The surface this nanobody came to cover was made up of two short stretches of helix, the edge of a strand and the loops around them, with a mix of aromatic, small and charged residues. It belonged to an NAD-dependent epimerase/dehydratase domain-containing protein from ecological metagenomes. All structures and binding outcomes here were computational estimates, and none was measured.

Target sequence: MPIKEDVRRNHGTPYALQKLIGEQYVCMYATLYGVPGISLIYSNVFGTRRQTEKGAYPNVLAAFSKQKKELGRLLITGDGEQTRDFIHVYDVVDANLKAALSDVGDGSVLNISSGRQTSINAIAGFFDCPVDYIEPRPGEARHLVLDPTKARDILGWSCKISLEKGIKLYFSS

Starting nanobody: QVQLQESGGGLVQPGGSLRLSCAASGTTFSRNLTGWYRQAPGKERELVASIAPSGRTYYAESVEGRFTISRDNVKNTLYLQMNSLKPEDTAMYYCRDFRSGSWGQGTQVTVSS

Structure prediction before any mutation:
């Protein structure tokens, strides 16, 4: 179920709280490209291997890259059916450009996301590497997907880079 | 130890259908993440679809709505139903057991007008 911008955040677990803090931190970085009065909330951003692995919010792509290199195996917490919303950095840049050129600077808050659920199992499949399952992390959200409809309606923005294309760009870097 | 045997590939016209099968020994598909990959000439192998032990499926965006992954737990066989085939679906198709990392030998699918 995609999360809309006006849904109150759940702070009941350490992971959910860390995620919320990270979103506000990412919004601070994103204001380098935004306009006054528009706030952009990103789902899980990834780019080149260098950008993704060195980002402030390491995601499963960075973790799996390190595990493949160091262990020769990927470690999946829980059953791997948890889902996340991944968005490529080029789509994020496009959203920032559209926001900067927009005449709608009214305090809008917009999800910048793909709106698609991708399981950790599916992400592991992009790494040519065997997988193992380990104990779930306490408090890990089961499904985190953001609804990008408001960004489309207000900015004319939509995610253009498929997960598959974005992953190909990731591995090419 | 783990052995995977793909079958069901062939030549088909655009818009046609094929069903791929993968028989397994040395592993139990119902207990493992399993999936189908494809590799076109000169390109890297890419994930097409996967199915978790729970039955939850994933599809690459390029095939969603056209392909269906399924599993017969009694026969220990993985399937890929491919409908509305396009020339860009032309590739060698492989099944995979993610726990062992094992691959089958592949089955060729060719879609040409």
């Amino acid at each position: 179920m995609p999360i809309k911008e006006d849904v109150r955040r759940n702070h009941g677990t350490p992971y959910a709280l860390q995620k919320l803090i990270g979103e506000q931190y990412v919004c601070m970085y994103a204001t380098l490209y935004g306009v006054p009065g528009i706030s952009l909330i990103y789902s899980n951003v990834f780019g080149t291997r260098r950008q993704t692995e060195k980002g402030a919010y390491p995601n499963v792509l960075a973790a799996f890259s390190k595990q493949k290199k160091e262990l020769g195996r990927l470690l999946i917490t829980g059953d791997g059916e948890q889902t996340r919303d991944f968005i490529h950095v080029y789509d994020v840049v496009d959203a920032n450009l559209k926001a900067a050129l927009s005449d709608v600077g009214d305090g809008s808050v917009l999800n910048i996301s793909s709106g698609r659920q991708t399981s950790i199992n599916a992400i592991a499949g992009f790494f040519d590497c065997p997988v193992d399952y380990i104990e779930p992390r306490p408090g890990e959200a089961r499904h985190l997907v953001l609804d990008p409809t408001k960004a489309r309606d207000i900015l004319g923005w939509s995610c253009k880079i498929s997960l598959e294309k974005g992953i190909k760009l990731y591995f090419s870097s | 130890q783990v052995q995977l045997q793909e079958s069901g590939g062939g030549l088909v016209q655009p818009g046609g259908s094929l069903r791929l099968s993968c028989a397994a020994s040395g592993t139990t598909f119902s207990r493992n993440l399993t999936g189908w990959y494809r590799q076109a000439p000169g390109k890297e192998r890419e994930l097409v679809a996967s199915i978790a032990p729970s039955g939850r499926t994933y599809y690459a965006e390029s095939v969603e709505g056209r392909f269906t992954i399924s599993r017969d737990n009694v026969k220990n066989t993985l399937y890929l139903q491919m409908n509305s085939l396009k020339p860009e679906d032309t590739a060698m198709y492989y099944c995979r057991d993610f726990r062992s990392g094992s691959w089958g030998q592949g089955t060729q699918v060719t879609v040409s007008s």

Numbering runs sequentially along each chain, without an antibody scheme. Each mutant was built on the current lead, meaning the best design up to that point, and compared with it. The first lead was the starting nanobody, which could not be placed reliably on the target.

The first mutant put p.Tyr58Arg on the binder, and predicted binding went down. This CDR2 substitution traded an aromatic ring for a flexible, positively charged chain. Neither version had a trustworthy pose, so no particular contact could be blamed.

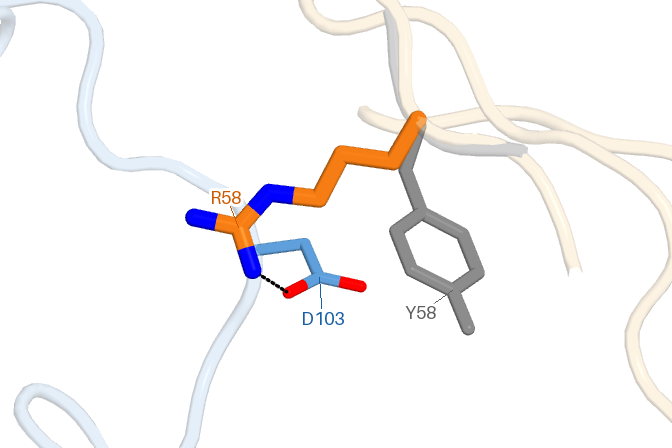
The binder's p.Tyr58Arg near target Asp103, with the old binder laid onto the new pose, the old side chain gray, the new one orange and target residues blue. In every panel, a dashed line is a polar contact in that particular model; the text goes by what most predictions agree on, which may be fewer bonds.

Modelled next were p.Phe98Thr and p.Ser100Ile, which together appeared to leave binding unaffected. CDR3 lost a ring at one position and gained a branched hydrophobic group at another. The binder's placement stayed uncertain, and the pair was not kept.

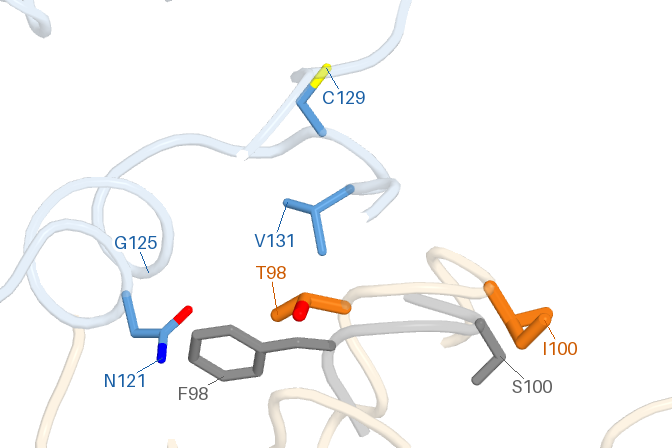
The binder's p.Phe98Thr and p.Ser100Ile, with target Asn121, Gly125, Cys129 and Val131.

When p.Ala52Lys and p.Ser54Arg were applied, the hold on the target was predicted to weaken. Two small CDR2 residues became long and positive. Either bulk or charge might have been unwelcome, but there was no dependable interface in which to check.

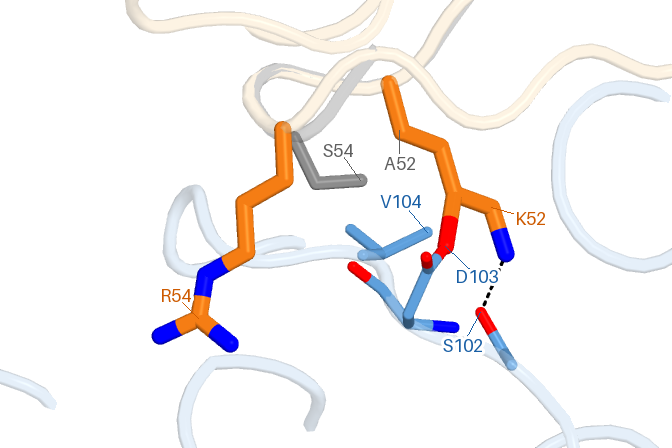
The binder's p.Ala52Lys and p.Ser54Arg near target Ser102, Asp103 and Val104, with the old binder laid onto the new pose.

Following p.Arg96Trp and p.Phe98Glu, the target was expected to be bound worse than by the current lead. The pair removed a positive charge from CDR3, added a negative one and relocated its aromatic bulk. The pose remained unresolved, and the two effects could not be separated.

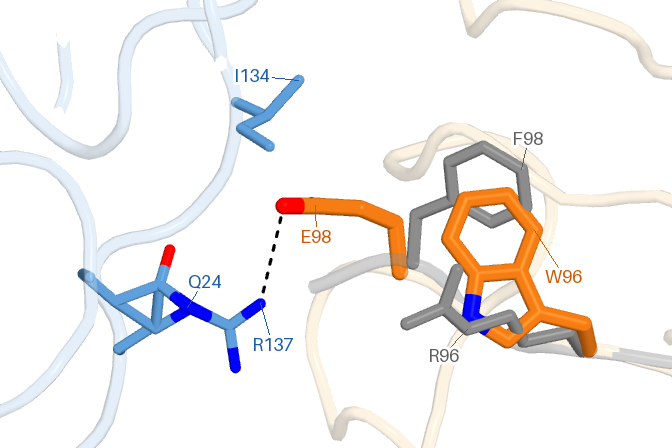
The binder's p.Arg96Trp and p.Phe98Glu near target Gln24, Ile134 and Arg137, with the old binder laid onto the new pose.

With p.Ser100Tyr on the binder, predicted binding was flat. Like isoleucine before it, a larger side chain at this CDR3 position failed to settle the nanobody in place, so serine stayed.

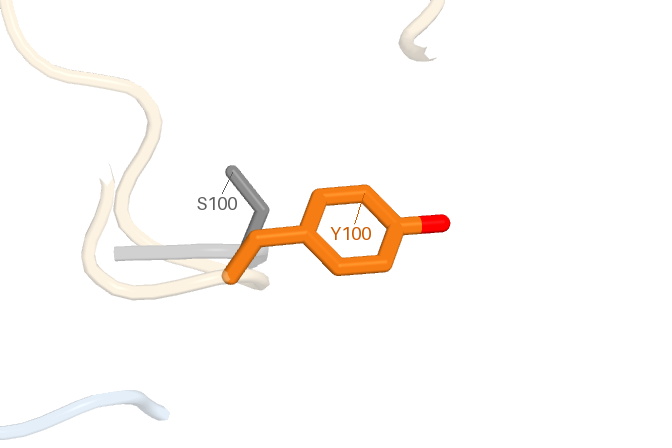
The binder's p.Ser100Tyr, with no target residue close enough to draw.

The next model carried p.Arg56Leu, which appeared to impair binding. A charged CDR2 side chain became a shorter hydrophobic one, but without a credible pose the contacts offered no explanation.

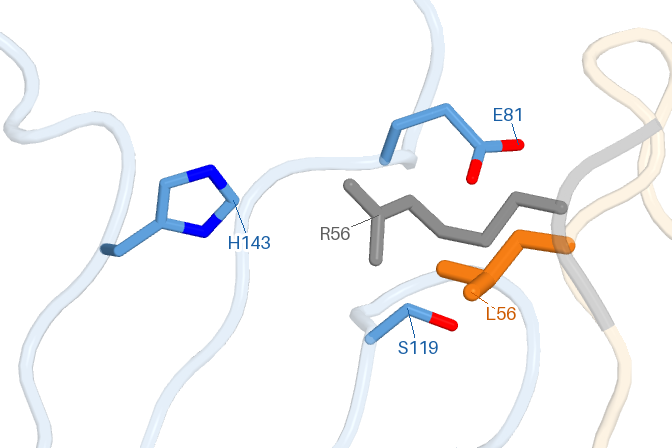
The binder's p.Arg56Leu, with target Glu81, Ser119 and His143.

Applying p.Leu33Phe with p.Arg56Lys was predicted to loosen the association. The first put a ring into CDR1, while the second kept the CDR2 charge but gave up arginine's broad hydrogen-bonding group. No reliable arrangement emerged, and neither substitution could be singled out.

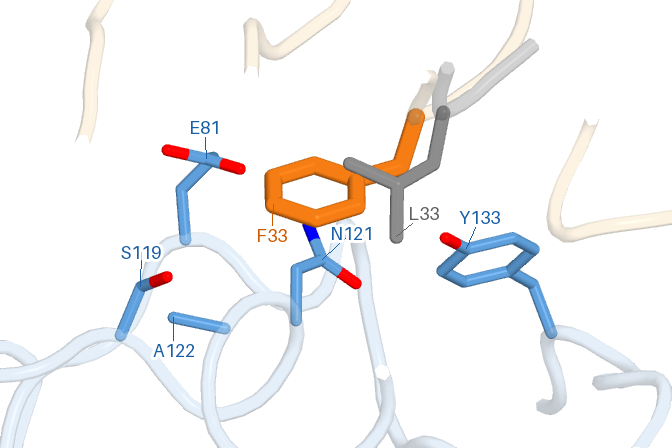
The binder's p.Leu33Phe, with target Glu81, Ser119, Asn121, Ala122 and Tyr133.

After p.Leu33Phe and p.Arg99Trp, expected binding was poorer than the current lead's. This mutant added aromatics to both CDR1 and CDR3 at the cost of a positive charge, and it too lacked a convincing pose. Phenylalanine had now appeared in two unfavorable pairs, though never alone.

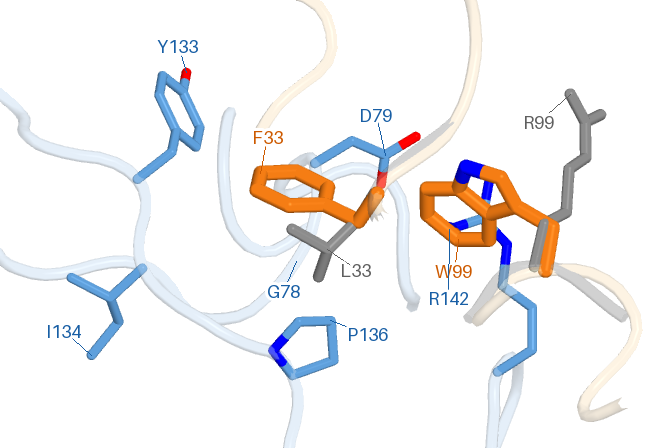
The binder's p.Leu33Phe and p.Arg99Trp near target Gly78, Asp79, Tyr133, Ile134, Pro136 and Arg142, with the old binder laid onto the new pose.

With p.Tyr58Asp, predicted binding fell. Placement was again uncertain. Since charges of both signs had fared worse at this CDR2 position, the likelier problem was the loss of tyrosine itself.

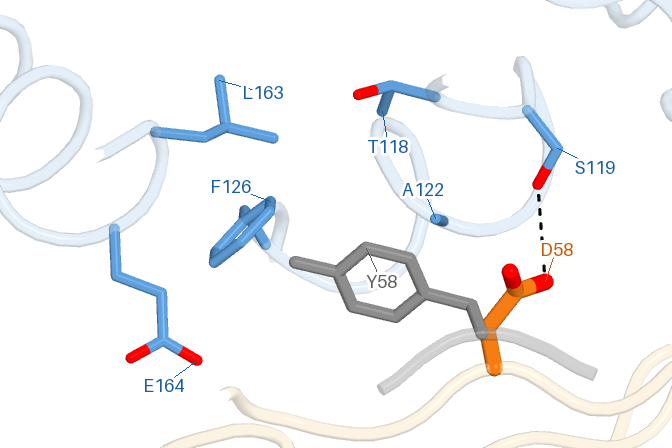
The binder's p.Tyr58Asp, with target Thr118, Ser119, Ala122, Phe126, Leu163 and Glu164.

Modelling p.Leu33Tyr suggested greatly enhanced binding. For the first time the nanobody took up a well-defined pose, with its CDR1 Tyr33 lying against target Asn121 and Ala122. A flat ring with a polar tip plausibly suited this partly polar helix surface and helped fix the orientation. The phenylalanine mutants could not show that the hydroxyl was the reason, because each carried a second substitution. This mutant became the current lead.

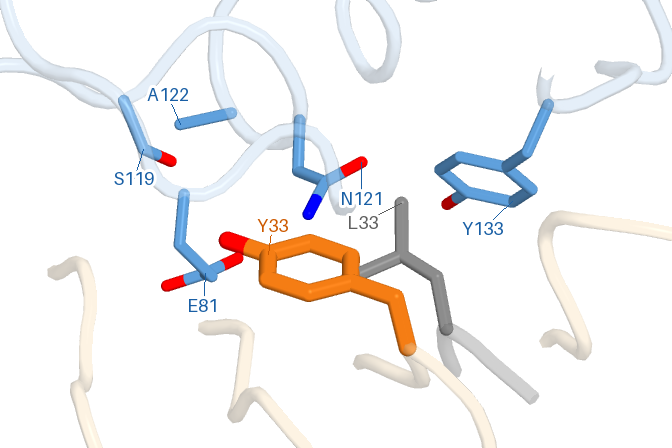
The binder's p.Leu33Tyr, with target Glu81, Ser119, Asn121, Ala122 and Tyr133.

When p.Arg56Asp and p.Phe98Gln were added, the interaction was predicted to strengthen. In CDR3, Phe98 had rested on target Gly125 and made a main-chain hydrogen bond with Val131. Gln98 instead hydrogen-bonded to the backbone of target Asn121 and Gly125 while packing against Ala124 and Val131. An amide can engage exposed helix backbone in a way that a phenyl ring cannot.

The CDR2 change looked unfavorable, since Arg56 had formed a salt bridge with target Glu81 and Asp56 put a like charge beside it. Binder Leu47 also lost its packing on Gly125, and Arg96 its hydrogen bond to the Phe127 backbone. Glutamine may have outweighed these costs, but neither substitution was tested alone. Both were carried into the new lead.

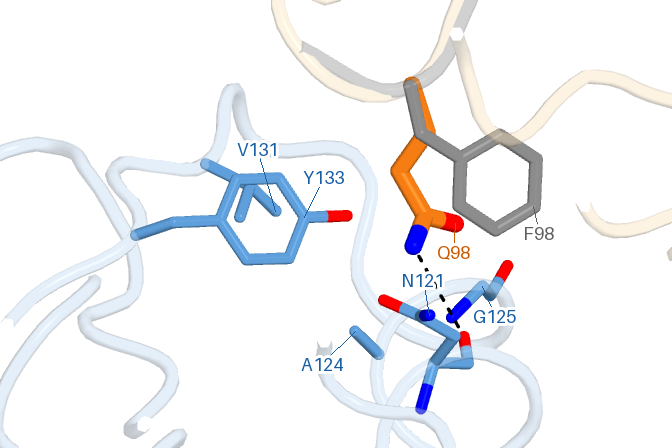
The binder's p.Phe98Gln, with target Asn121, Ala124, Gly125, Val131 and Tyr133.

Following the reversion p.Tyr33Leu, the target was expected to be bound about as well as by the current lead. Leucine touched target Ala124 instead of Asn121 and Ala122, and the surrounding contacts shifted. Binder Leu47 regained Gly125 as Tyr37 lost its packing there, Ala52 moved from Glu81 to Asn121, Pro53 reached Tyr133, and Asp56 no longer sat close to Glu81. These trades seemed to cancel, suggesting that tyrosine mattered much less once Asp56 and Gln98 were present. The lead kept Tyr33.

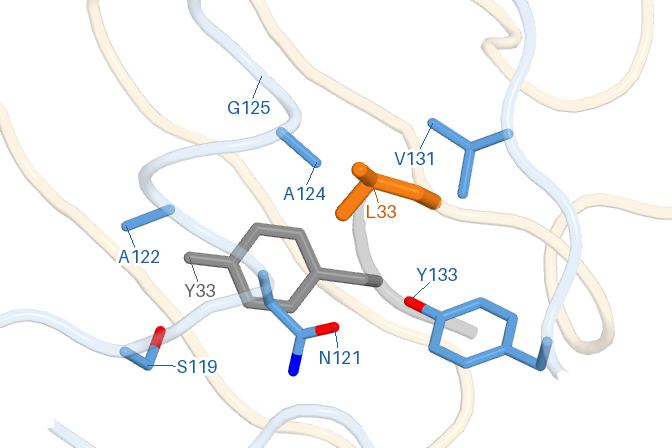
The binder's p.Tyr33Leu, with target Ser119, Asn121, Ala122, Ala124, Gly125, Val131 and Tyr133.

With p.Thr28Ile and p.Tyr33Leu together, predicted binding stayed level. Leu33 again met target Ala124, accompanied by the same rearrangement. Neither threonine nor isoleucine at CDR1 position 28 made a lasting contact with the target, which probably explained why that substitution added nothing. The lead was unchanged.

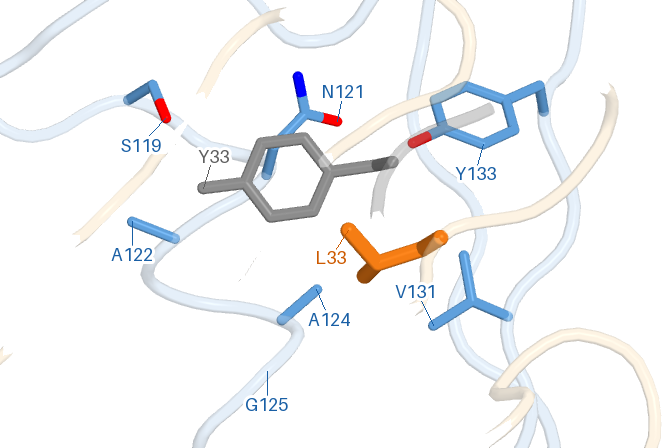
The binder's p.Tyr33Leu, with target Ser119, Asn121, Ala122, Ala124, Gly125, Val131 and Tyr133.

In the model of p.Arg99Ile, binding appeared severely impaired. Arg99 in CDR3 had hydrogen-bonded backbone to backbone with target Val131 and packed against Tyr133, whereas the mutant no longer had a reliable pose. Isoleucine has the same backbone groups, so the cause may have been the loss of arginine's long reach across the tyrosine ring, or a change in loop shape. Tryptophan here had also been part of an unfavorable pair. Arginine was retained.

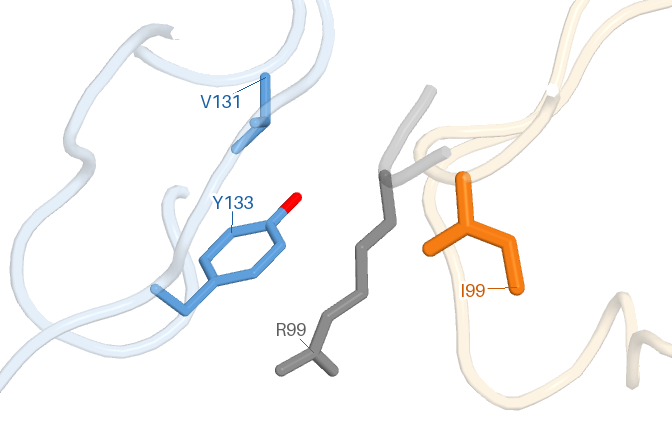
The binder's p.Arg99Ile laid onto the earlier design's pose, with target Val131 and Tyr133.

Once p.Ala52Gly was applied, binding was predicted to weaken. Ala52 in CDR2 had packed against target Glu81, which glycine only grazed, and framework Ala60 lost its contact with Glu164. Removing the methyl group probably left a gap and made the loop more flexible, so alanine stayed.

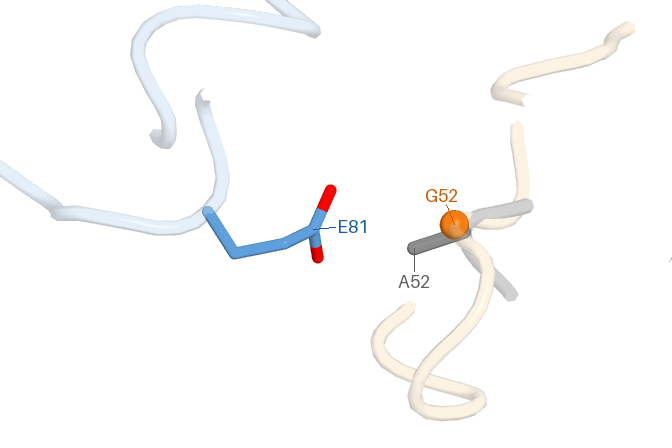
The binder's p.Ala52Gly, with target Glu81.

The best design overall carried p.Leu33Tyr, p.Arg56Asp and p.Phe98Gln. It had a confidently modelled interface and far better predicted binding than the starting nanobody.

Final nanobody: QVQLQESGGGLVQPGGSLRLSCAASGTTFSRNYTGWYRQAPGKERELVASIAPSGDTYYAESVEGRFTISRDNVKNTLYLQMNSLKPEDTAMYYCRDQRSGSWGQGTQVTVSS

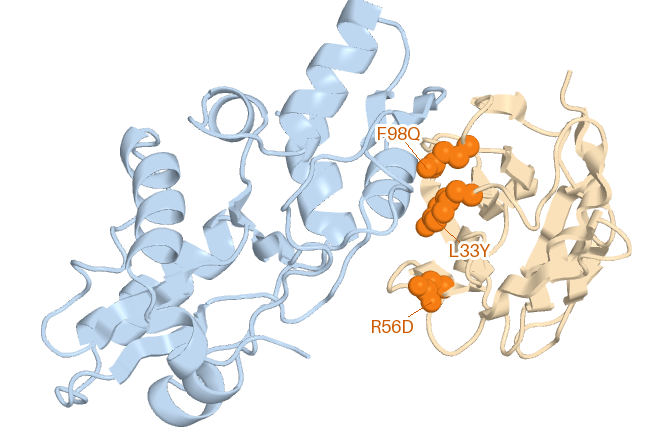
The whole final complex, with the target pale blue, the binder pale orange and the side chains that differ from the start as orange spheres.

The predictions favored a binder that covered the target helix from Asn121 to Phe126 and continued along the neighboring strand. At binder position 33, tyrosine established the pose, although leucine did about as well in the final background. Gln98 supplied an amide for the helix backbone, with its benefit seen only alongside Asp56, whose closeness to Glu81 was no argument for pairing like charges. Position 99 favored arginine, lying on target Tyr133 with its backbone paired to Val131. Position 58 favored tyrosine, which in the final model packed on Ala122 and Phe126 and hydrogen-bonded to Glu164, and position 52 favored a small alanine against Glu81.

Other modelled contacts were never tested individually. Binder Arg96 formed a salt bridge with target Asp128, and the Tyr59 backbone hydrogen-bonded to Arg116. From the framework, Trp103 engaged Asp128, Tyr37 and Leu47 met Gly125 and Phe126, and Ala60 and Glu61 lay by Glu164, with Glu61 also hydrogen-bonding to Ser162.

The clearest things to avoid, by these predictions, were isoleucine at 99 and glycine at 52. Charged residues at 58, leucine at 56 and long positive side chains at 52 and 54 together also fared worse, though only before a pose was established. Extra hydrophobic bulk at 28 or 100 brought no predicted gain.